# Antibody Fv variants against a bacterial cyclophilin TM1367-like domain-containing protein

Target sequence: MRKIVIRAGGVSIRAKLLDTPTAERIWAALPIEAAARTWGEEVYFDAPVSSAAEPDARVVVKPGDIAFWPDGDAIAIGFGPTPLSRTRGEIRLAGPSNVWAKALDDVRQLKCVHPGVAISIQEDG

Starting Fv, with its heavy chain (HC) and light chain (LC) each numbered sequentially: VH: QVQLVQSGAEVKKPGASVKVSCKAFGYTFDELRVHWVRQAPGQGLEWVGWIFPMLDKTKYAQKFQGRVTMTRDTSISTAYMELSRLRSDDTAVYYCARLNIEGVYKMLDVWGQGTMVTVSS VL: DIQMTQSPSSVSASVGDRVTIACRASQDILKYFNWYQQRPGKAPQLLIYAASTLQSGVPSRFSGSGSGTDFTLTINSLQPEDFATYYCQQMYSSRSTFGGGTKLEIK

Modelled complex:
């Protein structure tokens, strides 16, 4: 089982990769370095990969889902409502996105991340 | 009901810039991307790019790299496409179109009436 | 970029005929594929999305099929108002592309 660590400033989120084409592409591109952007209760950042929306892509995700938005070439980690959310309990992404990993730590820790904060993704090994 | 209304025809000289507007009615402008598509006289459709108004995020066709800028003003529900360093082969009708999403599928379901841009010396 | 190749570039047919228009993608695009109709002097209109799903209000004589790289638009029992140019489009990539178009003419 492949594991990664996503670091955002002082926050570390461990995650396990799913067995998906998006996960394979991201794994092959590690390590990844990026700069954080925020969008309501979501941290997102560019990733150096491309993928199409997978058949099970979704716009609404759950806490702990780590997604890739193919149209924006961005990894998205929602931890609460975004500007597109219909209710306060809904995490709604910018468009259909591929969930490629599941967080092992509480993603609400990302609330303290500001735009421009350095992001790294590395193998947890 | 749902409608995209574009600015009027433009005549420009080579080297100038043009900025076409696209005003949205009947839906929440910020929530859906706006695509720009052009069509030279007697030719096919050519995708120029899109803007997502809520994120102010854009993607452009490689051909227009460095010459096109897409912007918006969310307070008046209007998208803009600016094309610089115009050439005669930029003469075309420029359309805006709304992206809609059903499940994972994306489509341009509402189109503006088009804006003719003529570039001549 | 993903190239979309339409064939034929034009087709002549009679009212009542069945017409088939083809579009080929330069790579596998699953069903992230649309058809548009453009009547002379008008903006394009969405006909079919997701390769085979008819847009609301589109007559049932239109149908689409295909997945992967090869797609077809079929018009059963051609009507006079079907005179138009038809464009395919891929929405697989974040940078979309259109086919070159197929002009449908009445004999």
């Amino acid at each position: 089982m492949r594991k990664i660590v996503i670091r955002a400033g002082g926050v570390s989120i461990r995650a396990k990769l799913l067995d998906t084409p998006t996960a394979e592409r991201i794994w092959a591109a590690l390590p990844i370095e990026a700069a954080a952007r925020t969008w309501g209760e979501e941290v997102y950042f560019d990733a150096p990969v491309s993928s199409a929306a997978e058949p099970d892509a979704r716009v609404v995700v759950k806490p702990g889902d780590i997604a890739f938005w193919p149209d924006g070439d961005a990894i998205a980690i929602g931890f609460g409502p975004t500007p597109l959310s219909r209710t306060r309990g809904e995490i709604r992404l910018a468009g259909p996105s591929n969930v490629w990993a599941k967080a092992l730590d509480d993603v609400r820790q990302l609330k303290c991340v500001h735009p421009g904060v350095a992001i790294s993704i590395q193998e947890d090994g | 009901q749902v409608q995209l209304v574009q600015s009027g025809a433009e005549v420009k000289k080579p080297g100038a810039s043009v900025k076409v507007s696209c005003k949205a009615f009947g839906y929440t402008f910020d929530e859906l991307r706006v695509h720009w598509v052009r069509q030279a006289p007697g030719q096919g459709l050519e995708w120029v790019g899109w803007i997502f108004p809520m994120l102010d995020k854009t993607k452009y066709a490689q051909k227009f790299q460095g010459r096109v800028t897409m912007t918006r003003d969310t307070s008046i529900s209007t998208a803009y496409m600016e094309l610089s360093r115009l050439r005669s082969d930029d003469t075309a009708v420029y359309y805006c179109a709304r992206l809609n999403i059903e499940g994972v599928y994306k489509m341009l379901d509402v189109w503006g009436q088009g804006t003719m841009v003529t570039v001549s010396s | 970029d993903i190239q979309m190749t339409q064939s034929p570039s034009s087709v002549s047919a009679s009212v009542g005929d069945r017409v088939t228009i083809a579009c080929r993608a330069s790579q596998d695009i699953l069903k992230y594929f649309n058809w548009y109709q453009q009547r002379p002097g008008k903006a394009p209109q969405l006909l079919i999305y997701a390769a085979s799903t008819l847009q609301s209000g589109v007559p049932s004589r239109f149908s689409g099929s295909g997945s992967g790289t090869d797609f077809t638009l079929t018009i059963n029992s051609l009507q006079p108002e079907d005179f138009a140019t038809y464009y395919c489009q891929q929405m697989y990539s974040s940078r979309s592309t259109f086919g070159g178009g197929t002009k449908l003419e009445i004999k």

All structures and outcomes reported here come from computation, and none has been measured.

## Heavy-chain contacts with target Asp71 and Asp73

The first mutant changes HC lysine 106 to histidine in CDR-H3. The lysine lies against target Asp71 and forms a salt bridge with it. If this replacement goes ahead, the starting design is predicted to remain by far the better binder. No reliable pose emerges for the mutant, plausibly because histidine, shorter and mostly neutral, is a poor partner for the carboxylate.

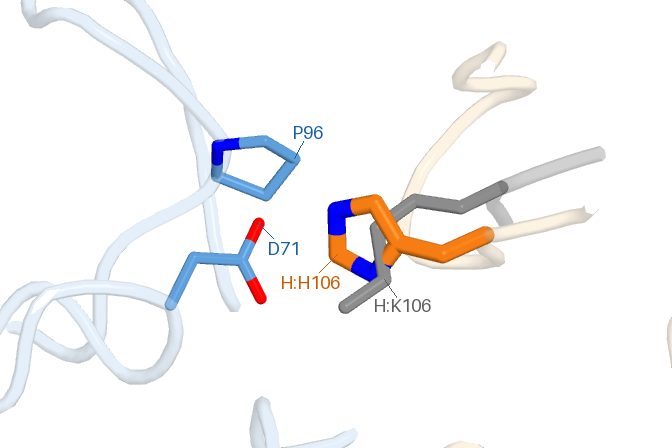
HC lysine 106 to histidine, with the old side chain in gray, the new one in orange, and target Asp71 and Pro96 in blue. The close-ups each come from a single predicted structure, whose polar contacts are dashed; the text follows the consensus of the predictions, so the two can differ.

In CDR-H2, HC lysine 59 to histidine replaces the salt-bridge partner of target Asp73. The predicted affinity trails that of the starting design. HC His59 only grazes target Asp71 and Asp73, and HC Val104 loses contact with target Ala57. The missing charge pair is the likely cost.

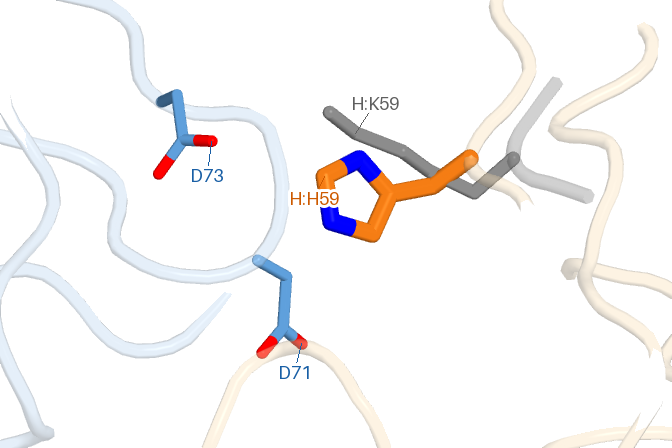
HC lysine 59 to histidine, with target Asp71 and Asp73.

HC tryptophan 50 to histidine shrinks a CDR-H2 ring that rests on target Asp71. With it, the modelled binder holds the target far less firmly. The complex cannot be placed with confidence, which suggests that the broad indole provides support that a small polar ring cannot.

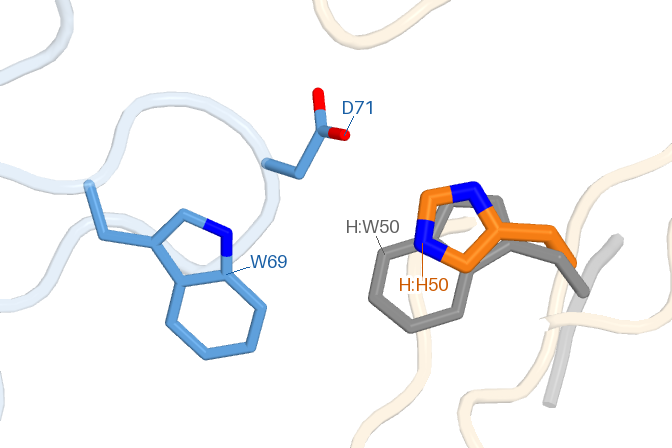
HC tryptophan 50 to histidine, with target Trp69 and Asp71.

Next, HC arginine 33 to leucine is examined in CDR-H1, where the arginine both touches target Asp71 and pairs with its charge. Predicted binding is essentially unaffected, and the arginine stays. HC Leu33 hardly reaches the aspartate, so this salt bridge appears dispensable, perhaps because HC Lys106 also serves that carboxylate.

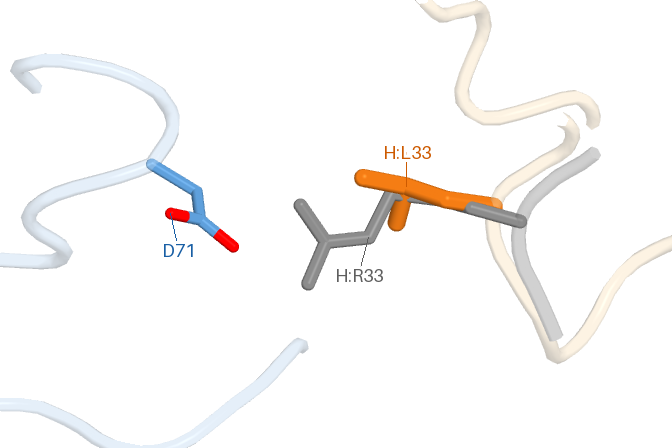
HC arginine 33 to leucine, with target Asp71.

## The nonpolar surface at target Trp69, Ala94 and Pro96

HC phenylalanine 52 to leucine alters a CDR-H2 residue that sits against target Trp69 and Ala94. According to the prediction, it makes the binder much worse at holding the target. There is no dependable pose to inspect, but a branched side chain may fit this surface less well than a flat phenyl ring.

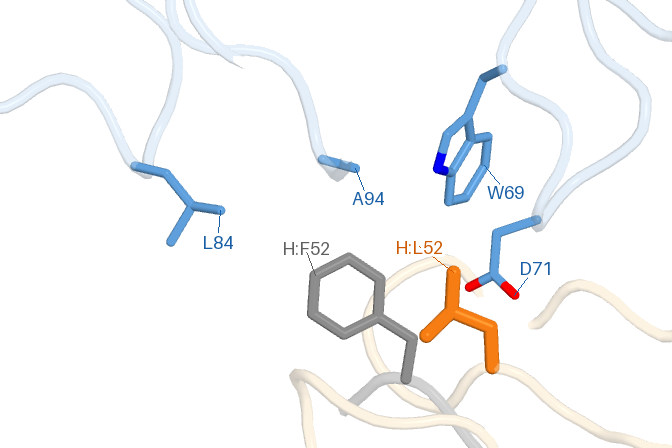
HC phenylalanine 52 to leucine, with target Trp69, Asp71, Leu84 and Ala94.

HC valine 104 to methionine lengthens a CDR-H3 side chain that touches target Ala57 and Pro96. For this mutant, computed binding is about steady, and the valine is retained. The methionine keeps only the contact with target Pro96, while HC Lys106 stops packing against target Asp71. The site seems to tolerate a longer nonpolar group without profiting from it.

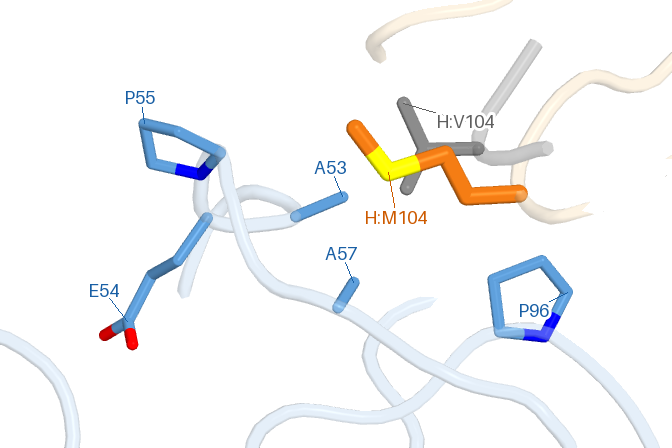
HC valine 104 to methionine, with target Ala53, Glu54, Pro55, Ala57 and Pro96.

## CDR-L3 and CDR-H1 around target Asp71

LC serine 94 to alanine removes a hydroxyl from a CDR-L3 residue lying against target Asp71. If it goes ahead, the starting design is expected to be outperformed, so this mutant becomes the best design so far. LC Ala94 touches the same aspartate, and the contacts alone do not explain the gain. A methyl group may simply be cheaper to bury than a hydroxyl.

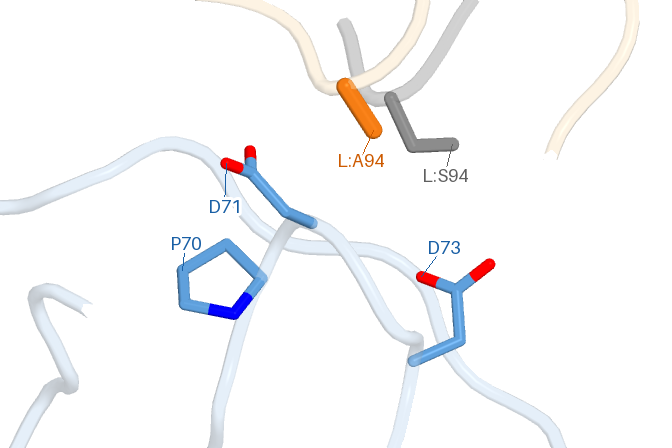
LC serine 94 to alanine, with target Pro70, Asp71 and Asp73.

On that background, HC leucine 32 to histidine changes a CDR-H1 residue with no persistent target contact. The predicted affinity exceeds that of the best design so far, and the histidine is carried forward with LC Ala94. It makes no lasting contact either, and packing is lost between HC Phe52 and target Trp69, HC Met54 and target Leu84, and HC Ile101 and target Pro96. These changes do not account for the improvement, which may arise indirectly from loop shape.

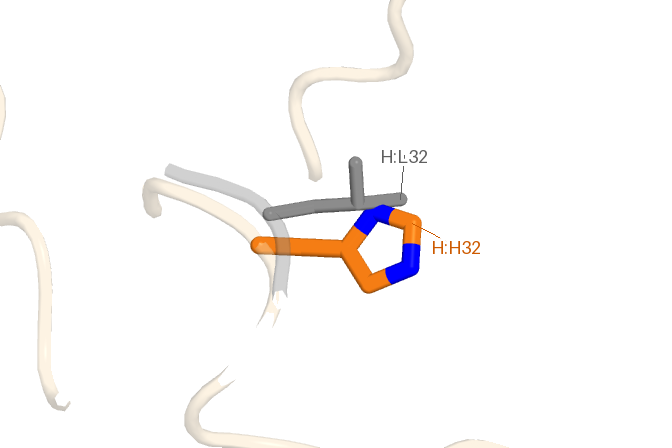
HC leucine 32 to histidine, with no target residue near enough to draw.

HC arginine 33 to lysine keeps the positive charge on a residue that packs and pairs with target Asp71. With lysine, the binder is predicted to hold the target far less firmly than the best design so far. The salt bridge survives without the packing, while HC Phe52 and Met54 regain target Trp69 and Leu84, respectively. Since leucine is tolerated with almost no contact, lost packing is an insufficient explanation. The neighbouring HC His32, absent from the leucine mutant, may change what fits here.

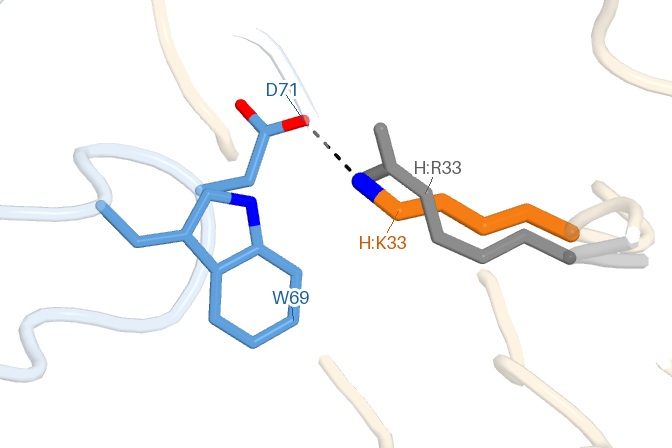
HC arginine 33 to lysine, with target Trp69 and Asp71.

## CDR-H2 against the target's strands

Here HC phenylalanine 52 to tryptophan is examined, at a ring that now rests on target Ala94 alone. Modelled binding is diminished. The indole reaches target Trp39, Trp69, Leu84 and Ala94, but HC Trp50 and Leu55 both lose target Trp69. The larger ring probably gains its contacts at its neighbours' expense.

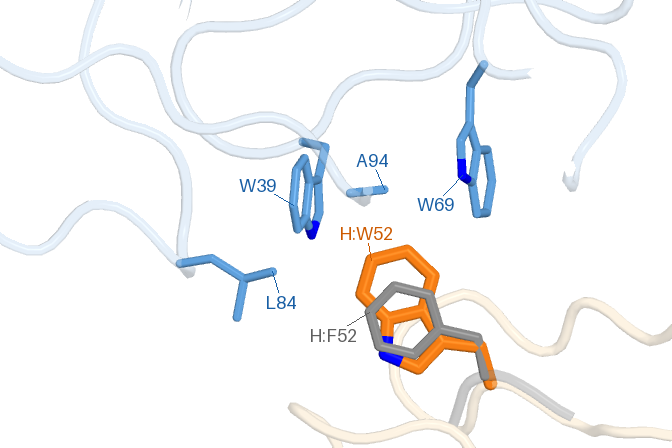
HC phenylalanine 52 to tryptophan, with target Trp39, Trp69, Leu84 and Ala94.

HC lysine 57 to alanine truncates a side chain that forms a salt bridge with target Asp46, lies along target Trp69 and Gly72, and hydrogen-bonds to that glycine's backbone. According to the prediction, the binder becomes far worse at holding the target. HC Ala57 has no stable contact, suggesting that the lysine's charge, its reach or both are needed.

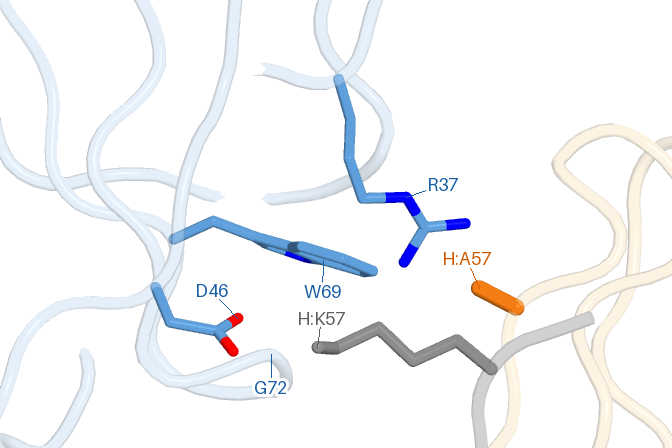
HC lysine 57 to alanine, with target Arg37, Asp46, Trp69 and Gly72.

HC lysine 59 to valine puts a short nonpolar group in place of the partner of target Asp73. For this mutant, predicted binding is much lower. The valine merely brushes target Asp71. HC Trp50 also loses target Trp69, HC Phe52 loses target Ala94, and the salt bridge from HC Lys57 to target Asp46 breaks. Together with the histidine result, this points to a need for a long cationic side chain, which may help seat the whole loop.

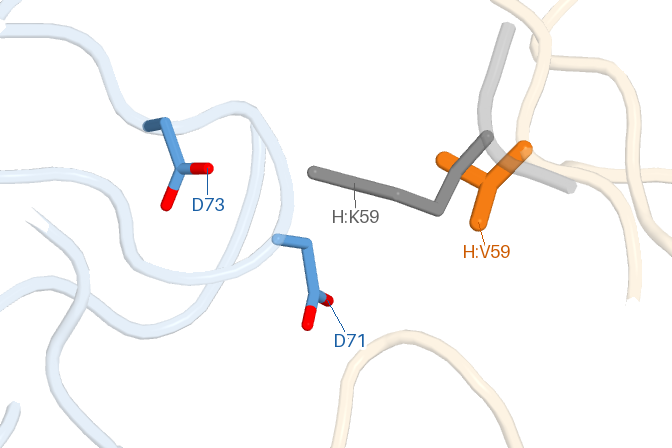
HC lysine 59 to valine, with target Asp71 and Asp73.

## The CDR3 loops and the surface near target Ala94

HC leucine 99 to proline affects a CDR-H3 residue that has no regular contact with the target. If it goes ahead, the best design so far is expected to remain much the better binder. The mutant yields no trustworthy pose. Proline restricts the backbone and removes an amide hydrogen, so it may distort the loop that presents HC Val104 and Lys106.

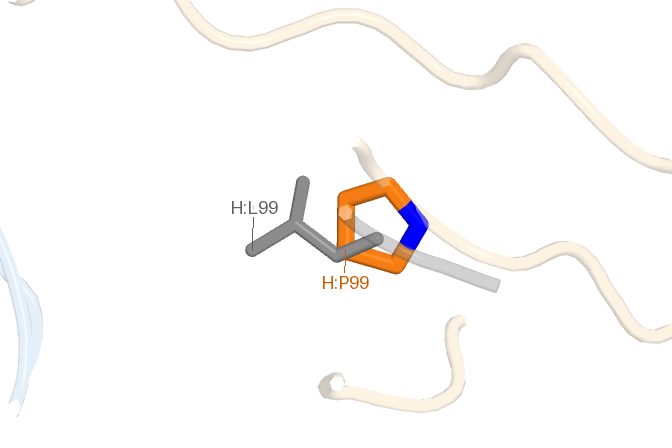
HC leucine 99 to proline, with no target residue within drawing range.

In CDR-L3, LC tyrosine 92 to valine replaces a ring that leans on target Ala52. The computed affinity exceeds that of the best design so far, and the valine is kept. It preserves that contact and adds a backbone-to-backbone hydrogen bond with target Ala53, while LC Ser93 now also meets target Ala52. The smaller side chain probably lets the two main chains approach more closely.

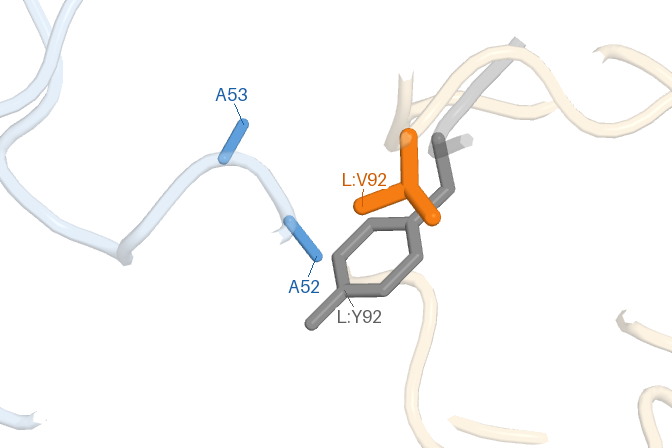
LC tyrosine 92 to valine, with target Ala52 and Ala53.

HC phenylalanine 52 to tyrosine adds a hydroxyl to the CDR-H2 ring, which in this background only skims target Trp69, Leu84 and Ala94. With it, the modelled binder holds the target far less firmly. The tyrosine contacts target Trp69 and Ala94 and hydrogen-bonds to the latter's backbone, but HC Trp50 loses target Trp69, as it does with tryptophan at HC position 52. Extra bulk may again disturb neighbouring packing, and the new bond may not repay the cost of burying a hydroxyl.

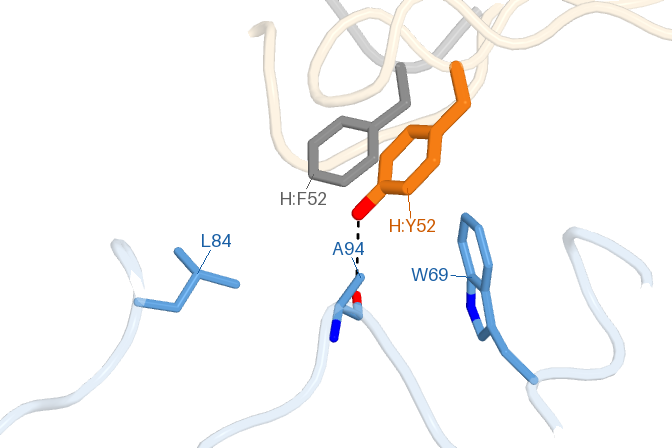
HC phenylalanine 52 to tyrosine, with target Trp69, Leu84 and Ala94.

HC isoleucine 101 to tryptophan enlarges a CDR-H3 residue in light contact with target Val59, Ala94, Gly95 and Pro96. Predicted binding is greatly diminished by it. The tryptophan finds no consistent contact, and the interface rearranges: HC Met54 trades target Pro83 for Leu84, HC Val104 trades target Arg58 for Ala53, and HC Trp50 loses target Trp69. LC Tyr32 gains a hydrogen bond to the backbone of target Ala53. The indole is probably too large for the space and shifts the pose.

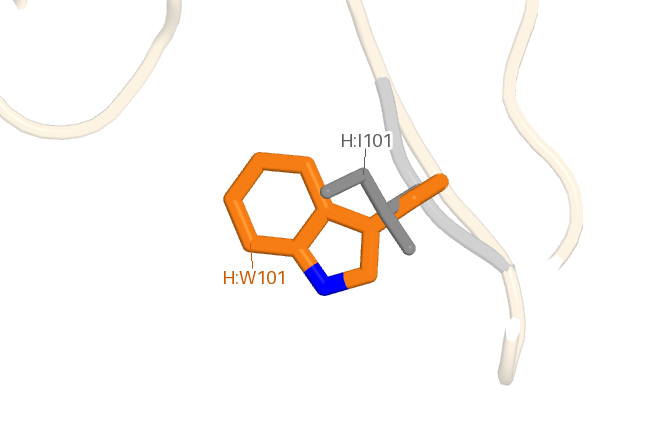
HC isoleucine 101 to tryptophan, with the old binder laid onto the new pose and no target residue near enough to draw.

## The whole interface

The best design overall combines LC serine 94 to alanine, HC leucine 32 to histidine and LC tyrosine 92 to valine. It is predicted to bind far better than the starting design, and its interface is modelled with confidence.

Final sequence: VH: QVQLVQSGAEVKKPGASVKVSCKAFGYTFDEHRVHWVRQAPGQGLEWVGWIFPMLDKTKYAQKFQGRVTMTRDTSISTAYMELSRLRSDDTAVYYCARLNIEGVYKMLDVWGQGTMVTVSS VL: DIQMTQSPSSVSASVGDRVTIACRASQDILKYFNWYQQRPGKAPQLLIYAASTLQSGVPSRFSGSGSGTDFTLTINSLQPEDFATYYCQQMVSARSTFGGGTKLEIK

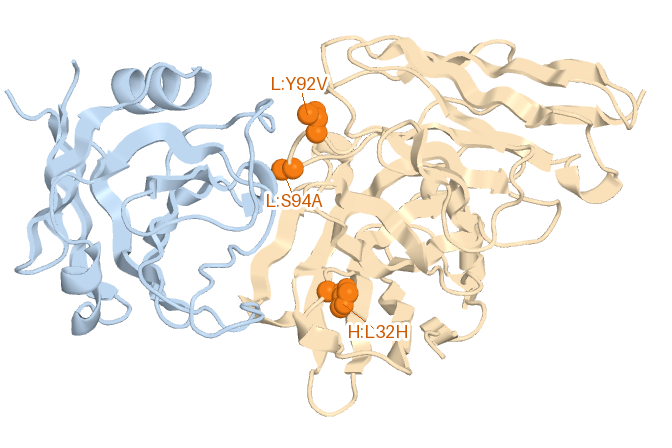
The final complex, with the target in pale blue, the binder in pale orange and the side chains that differ from the start as orange spheres.

The predictions favor long, positively charged side chains facing the target's aspartates: HC Lys57 for Asp46, HC Lys59 for Asp73 and HC Lys106 for Asp71. Near target Trp69 they favor closely fitted aromatics, with tryptophan at HC 50 and phenylalanine at HC 52, where leucine, tryptophan and tyrosine all fare worse. Nonpolar contacts complete this surface, with HC Met54 and Leu55 on target Trp39, and valine or methionine at HC 104 on target Pro96. Compact nonpolar residues are preferred in CDR-L3, namely LC Val92 beside target Ala52 and Ala53, and LC Ala94 beside target Asp71. Histidine is preferred to leucine at HC 32, although neither steadily touches the target.

The predictions disfavor shorter, neutral substitutes for the three lysines, proline at HC 99 and tryptophan at HC 101. They also disfavor lysine at HC 33, even though it preserves the charge. An added contact or hydrogen bond is no guarantee of better predicted binding, particularly when it comes with the loss of HC Trp50 packing against target Trp69.